# Mutating a minibinder against CrcB

## Starting design

The starting design is a 63-residue helical minibinder that lays its second helix against camphor resistance protein CrcB from Rhodobacterales. The target sequence may represent one domain of that protein. All structures and binding effects here are computed, and none has been measured.

Target sequence: MKRIALPAALAAFAALTPAHAAEDDIMMRESDADVPATVERLVTAIEGAGATVFATVDHGAGAQSVGTDIGASQLVIFGNPEAGTPVMELNRLAGLMLPLKMLVYEDAEGKVWVAHEDIGDVLDELDGIDDDAEALAPLNGALEKLSAAAAGSPG

Starting binder sequence: SDIAPLFEGVEDPEELKFLQEQKRLQIEVHLDLGPKSEEQRRDLEQQLVQVRRMEAELAAAMQ

Binder V29 sits centrally, against target A49, A142, K145 and L146. Binder L25 and E28 also rest on K145, while Q26 meets target G48 and H30 covers target A49 and G50.

Binder D32 touches target P138 and A142, hydrogen-bonds to the A142 backbone and forms a salt bridge with K145. Binder L33 lies against target A83 and A142, with a backbone-to-backbone hydrogen bond to A83. In the following loop, binder K36 pairs with target E82.

## Variant 1: H30E, D32H

The likely effect of H30E and D32H is that binding gets much weaker. No reliable pose emerges. D32H removes the carboxylate paired with target K145, and H30E puts an acid near target E82, so either could contribute. The starting design remains the current lead.

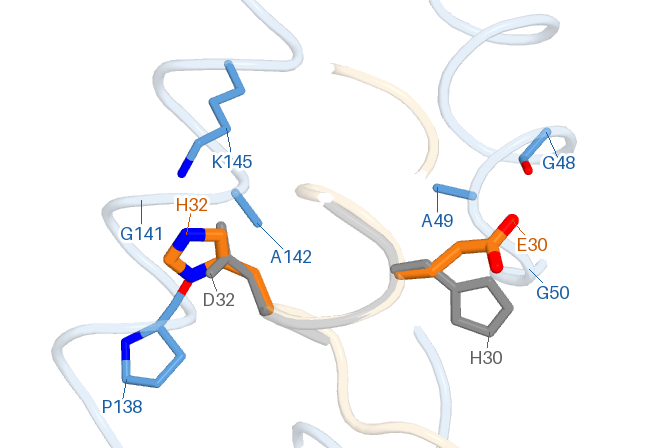
D32H and H30E, laid onto the earlier pose near target A49, G50, A142 and K145, with old side chains gray, new ones orange and target residues blue. Throughout, dashed lines are the polar contacts of just the one model drawn; the text follows the consensus of the predictions, so the two can differ.

## Variant 2: L25A, H30L, D32I, L33W

Following L25A, H30L, D32I and L33W, the binder is predicted to bind less tightly. Binder W33 reaches additional target residues, including A51 and N80, but loses the backbone bond to A83. A25 only grazes the target, L30 keeps just target A49, and I32 touches target P138 and G141 without aspartate's polar bonds.

Binder F18 and Q22 gain contacts with target R41, and E28 forms a salt bridge with K145, but these gains apparently fail to cover the losses. The mutations are dropped.

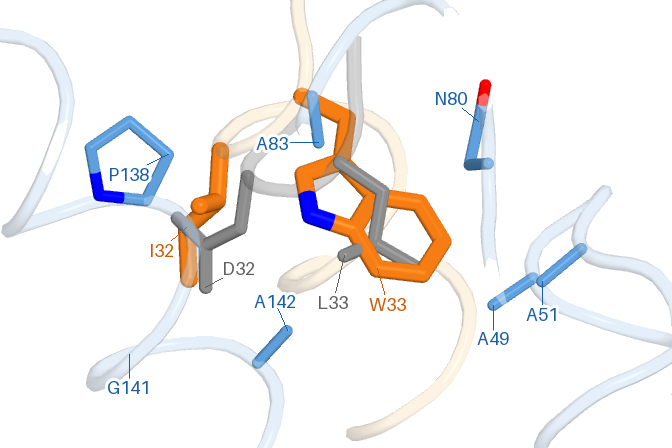
L33W and D32I with target A51, N80, A83, P138 and G141.

## Variant 3: E28P, D32E

Incorporating E28P and D32E is predicted to reduce affinity sharply. The binder cannot be placed with confidence. Proline probably distorts the binding helix beside target K145, and the longer E32 may not reproduce aspartate's bonding geometry. The current lead stays.

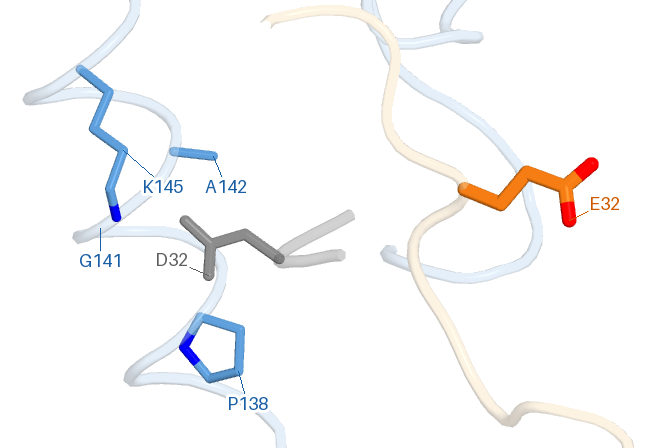
D32E, laid onto the earlier pose near target P138, A142 and K145.

## Variant 4: L25H, K36R

With L25H and K36R, the binder is expected to bind far less tightly. Its pose is uncertain. Polar histidine may suit the hydrocarbon stem of target K145 less well than leucine does. Arginine keeps the charge that pairs with target E82, but its separate effect is unknown. Neither is kept.

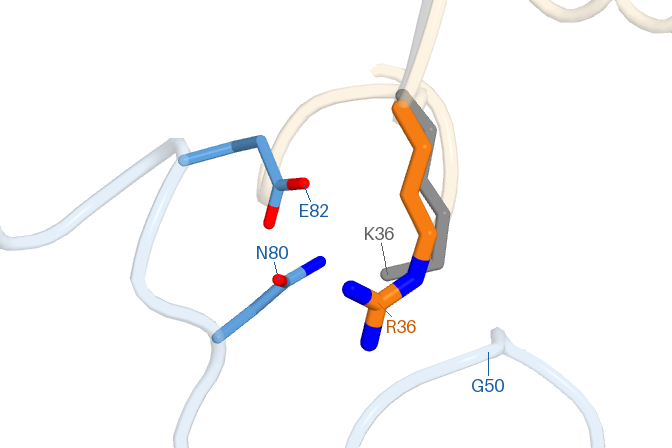
K36R with target G50, N80 and E82.

## Variant 5: L25V, V29I

Probably, L25V and V29I leave the binder holding the target about as tightly as the current lead. The shorter V25 only brushes target K145, while I29 keeps target A49, K145 and L146 but loses A142. This patch seems to tolerate modest aliphatic swaps, but the starting design stays in place.

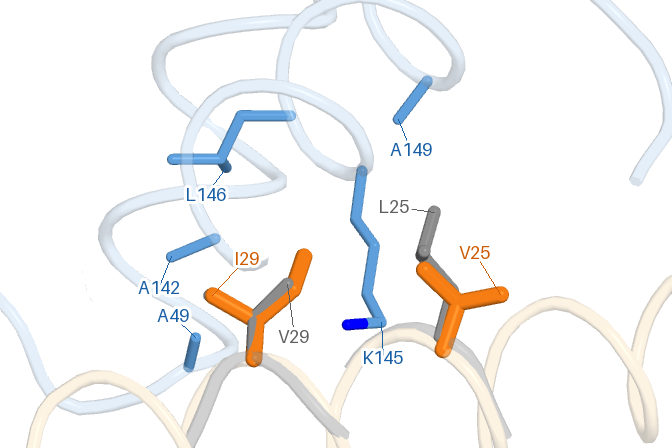
V29I and L25V with target A49, A142, K145 and L146.

## Variant 6: E28D, H30R

The likely effect of E28D and H30R is that binding gets stronger. Binder D28 still rests on target K145. R30 keeps target A49, hydrogen-bonds to the G50 backbone and forms a salt bridge with E82. Arginine's reach and charge offer a plausible explanation, though the mutations are not separated. This variant becomes the current lead.

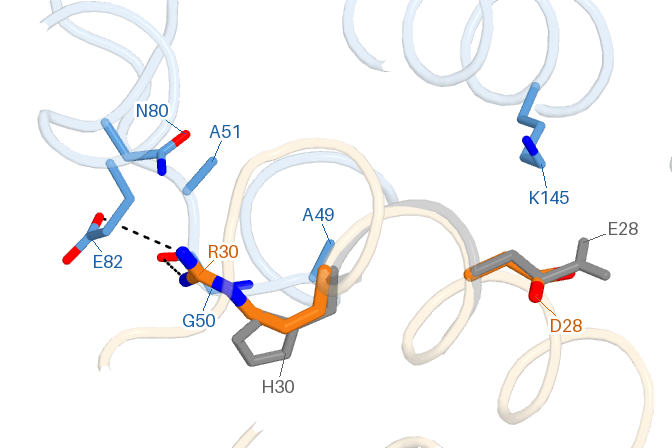
H30R and E28D with target A49, G50, E82 and K145.

## Variant 7: E21F, Q26F, L33F, G34K

Following E21F, Q26F, L33F and G34K, the binder is predicted to bind much less tightly. No dependable pose is found. The rings may crowd target G48 and A83, where binder Q26 and L33 sit, and losing G34 may strain the loop. The current lead is unchanged.

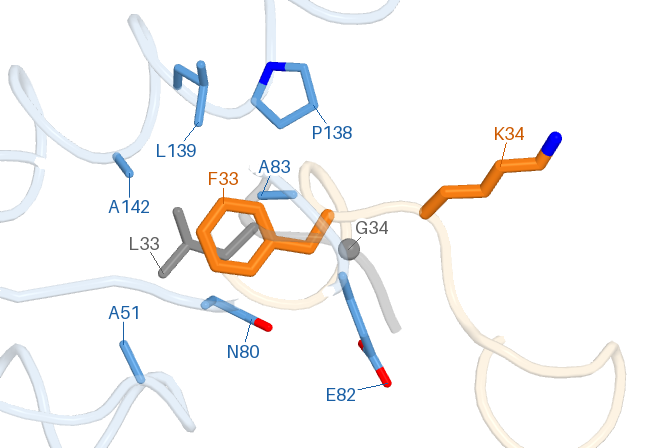
L33F and G34K with target N80, E82, A83 and A142.

## Variant 8: L25K, R30L

Incorporating L25K and R30L greatly reduces predicted affinity. The pose is unresolved. Lysine brings positive charge to a position that lies against target K145 and A149, while L30 cannot make arginine's bonds to target G50 and E82. Both are discarded.

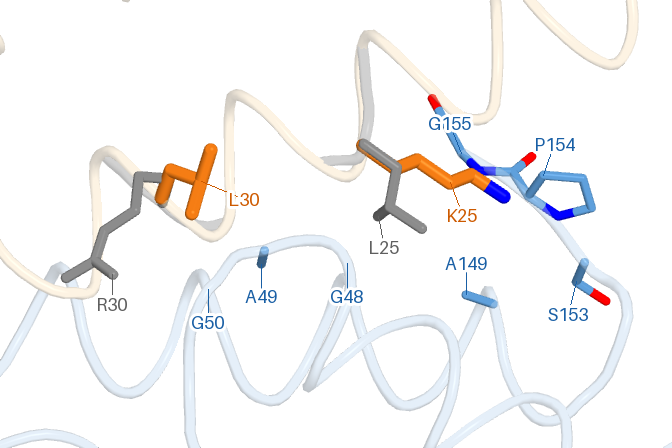
R30L and L25K, laid onto the earlier pose near target A49, G50 and A149.

## Variant 9: L25E, D28Y, R30H, L33I

With L25E, D28Y, R30H and L33I, the binder is expected to bind far less tightly. The mutations alter its contacts with target K145, E82 and A83 all at once. Without a trustworthy pose, the loss cannot be traced to any one of them, and none is carried forward.

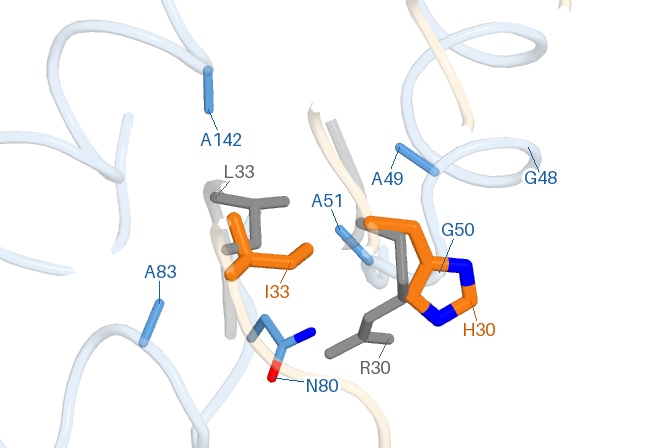
L33I and R30H with target A49, G50, N80 and A83.

## Variant 10: G34H, K36R

Probably, G34H and K36R leave the binder gripping the target much more loosely. The variant has no clear placement. In the current lead, both positions only skim the target around E82, so contacts explain little. Glycine may allow a loop shape that histidine disfavors. The current lead stands.

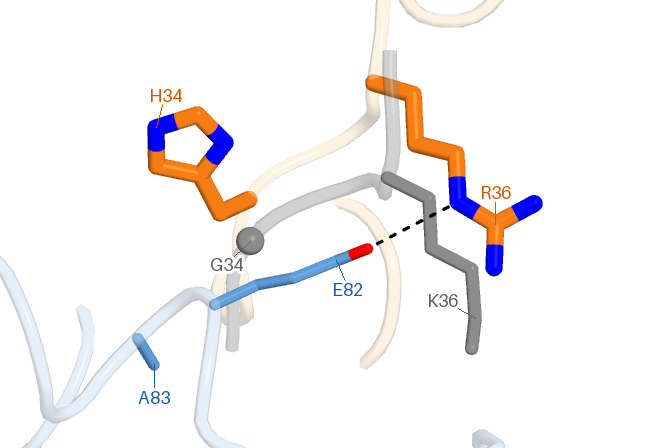
G34H and K36R with target E82 and A83.

## Variant 11: Q20L, Q26M

The likely effect of Q20L and Q26M is that binding gets much weaker. No convincing complex results. Binder Q20 has no steady target contact in the current lead, whereas Q26 rests on target G48. That makes Q26M the likelier cause, though the contacts do not show why. Neither is retained.

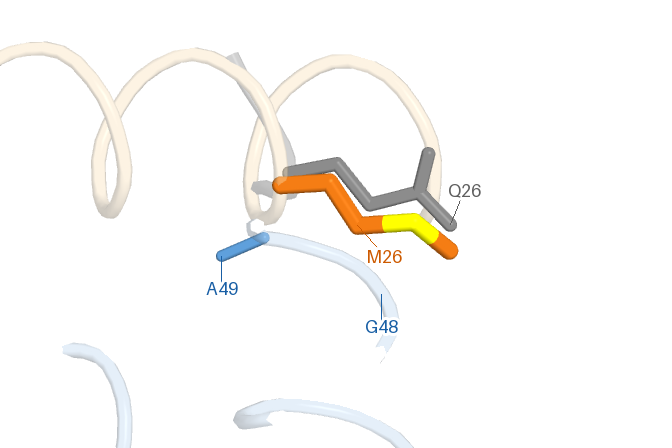
Q26M, laid onto the earlier pose near target G48 and A49.

## Variant 12: E21F, R24Q

Following E21F and R24Q, the binder is predicted to bind far less tightly. Binder F21 gains a contact with target P154, and Q24 loses arginine's faint touch on target G155. These small changes do not account for so large a drop. The variant is set aside.

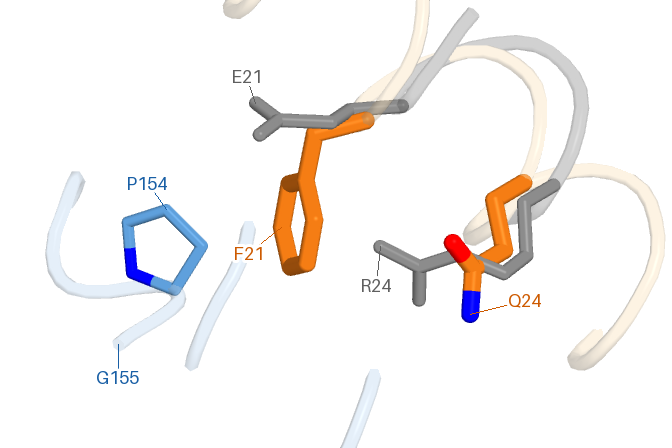
E21F and R24Q with target P154 and G155.

## Variant 13: L25V, Q26I, D28H, G34K

Incorporating L25V, Q26I, D28H and G34K is expected to reduce affinity severely. The pose is unreliable. L25V is tolerated alongside V29I in variant 5, so suspicion falls more on the branched isoleucine at target G48, the acid lost beside target K145, or the replaced loop glycine. The current lead holds.

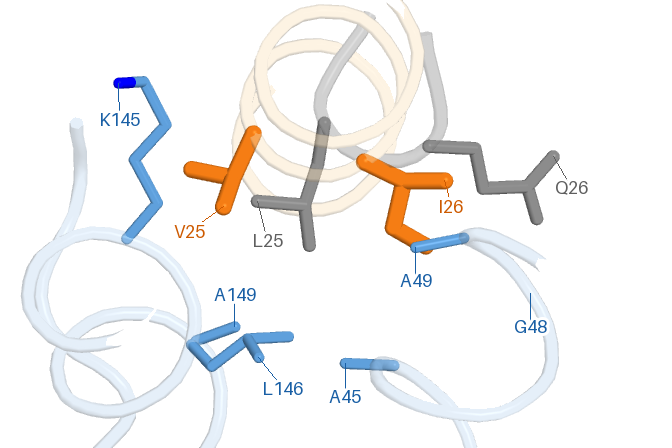
L25V and Q26I with target G48, A49, K145 and A149.

## Variant 14: L33V, G34D

With L33V and G34D, the binder is expected to bind much less tightly. No firm pose is available. Valine may be too short to fill leucine's place against target A83 and A142, and aspartate could repel target E82 or restrict the loop. Both are dropped.

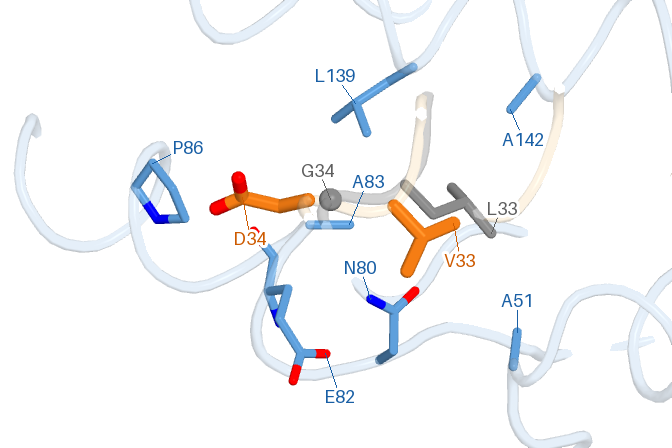
L33V and G34D, laid onto the earlier pose near target N80, E82, A83 and A142.

## Variant 15: A4T, E21R, D28E, Q40E

Probably, A4T, E21R, D28E and Q40E leave the binder holding the target more tightly. Where binder E21 has no steady contact, R21 hydrogen-bonds to the backbones of target A148 and G152. Arginine is well suited to carbonyls exposed near the end of a helix. E28 stays on target K145, and T4 and E40 make no lasting contact.

Elsewhere, binder F18 gains target R41, and Q22 touches target A149 and bonds to its backbone. Binder R30 loses its bonds to G50 and E82, and D32 no longer packs against A142. The new contacts plausibly outweigh these losses, although E21R is not tested alone. This becomes the current lead.

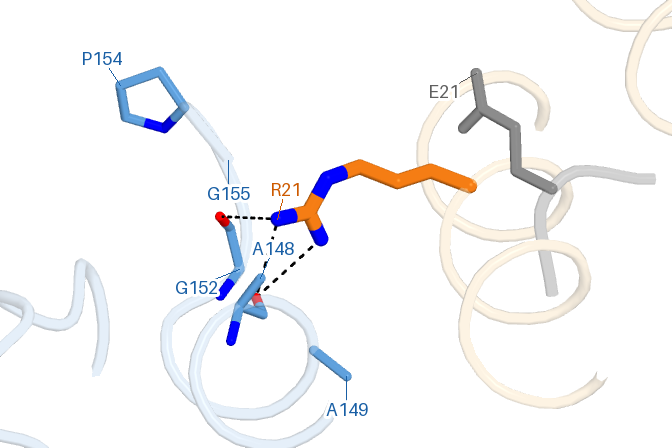
E21R with target A148, A149 and G152.

## Variant 16: L33T, G34H

The likely effect of L33T and G34H is that binding gets far weaker. Binder T33 hydrogen-bonds to target N80 and still touches A83, but loses the A83 backbone bond and the A142 contact. H34 merely grazes target E82 and P138. Binder D32 also loses its P138 contact and its bond to A142, suggesting that this end of the helix loosens. Neither mutation is kept.

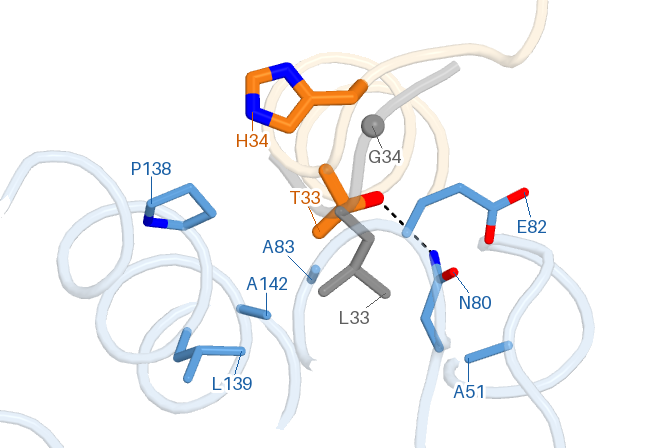
L33T and G34H with target N80, E82, A83, P138 and A142.

## Variant 17: L6E, R30H

Following L6E and R30H, the binder is predicted to bind more tightly. In the current lead, binder R30 only leans on target A49. H30 keeps that contact and adds a hydrogen bond to the A49 backbone, while binder D32 regains its packing against target A142. Histidine may fit this pose better, though E6, without a steady target contact, could contribute indirectly. Both are carried forward.

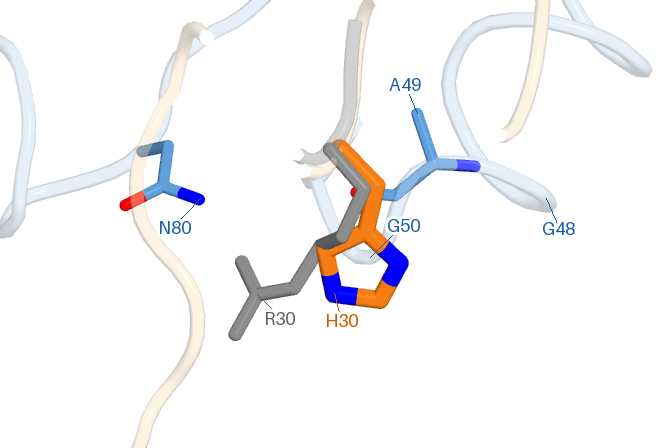
R30H with target G48, A49, G50 and N80.

## Final design

Variant 17 is the best design overall, with a confidently modelled interface and much stronger predicted binding than the start. Its net mutations are A4T, L6E, E21R and Q40E, since positions 28 and 30 return to their original residues.

Final binder sequence: SDITPEFEGVEDPEELKFLQRQKRLQIEVHLDLGPKSEEERRDLEQQLVQVRRMEAELAAAMQ

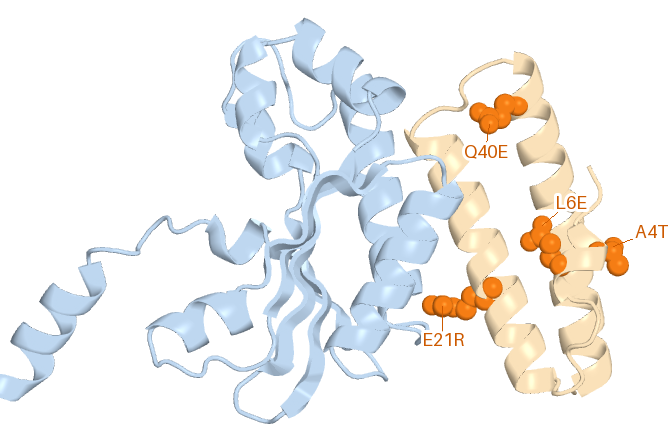
The final complex, with the target pale blue, the binder pale orange and side chains that differ from the start as orange spheres.

## What this target wants from a binder

The predictions favor a helix that presents aliphatic side chains to an alanine-rich surface: L25 against target K145, A148 and A149, valine or perhaps isoleucine at 29 against A49 and L146, and L33 against A83 and A142. They also favor keeping binder D32, which links target A142 and K145, along with an acid at 28, Q26 on target G48, and a loop with G34 and with K36 paired to target E82.

Hydrogen bonds to the target's backbone accompany every predicted gain. In the final model, binder R21 bonds to A148, Q22 to A149 and H30 to A49, while F18 extends the interface to target R41. Position 30 accepts histidine or arginine, apparently depending on the rest of the design.

The predictions argue against proline in the binding helix, polar or charged residues at 25, phenylalanine at 21, and the replacements tried for Q26, D32, L33, G34 and K36. Every variant combines mutations, so these preferences for single positions remain inferences.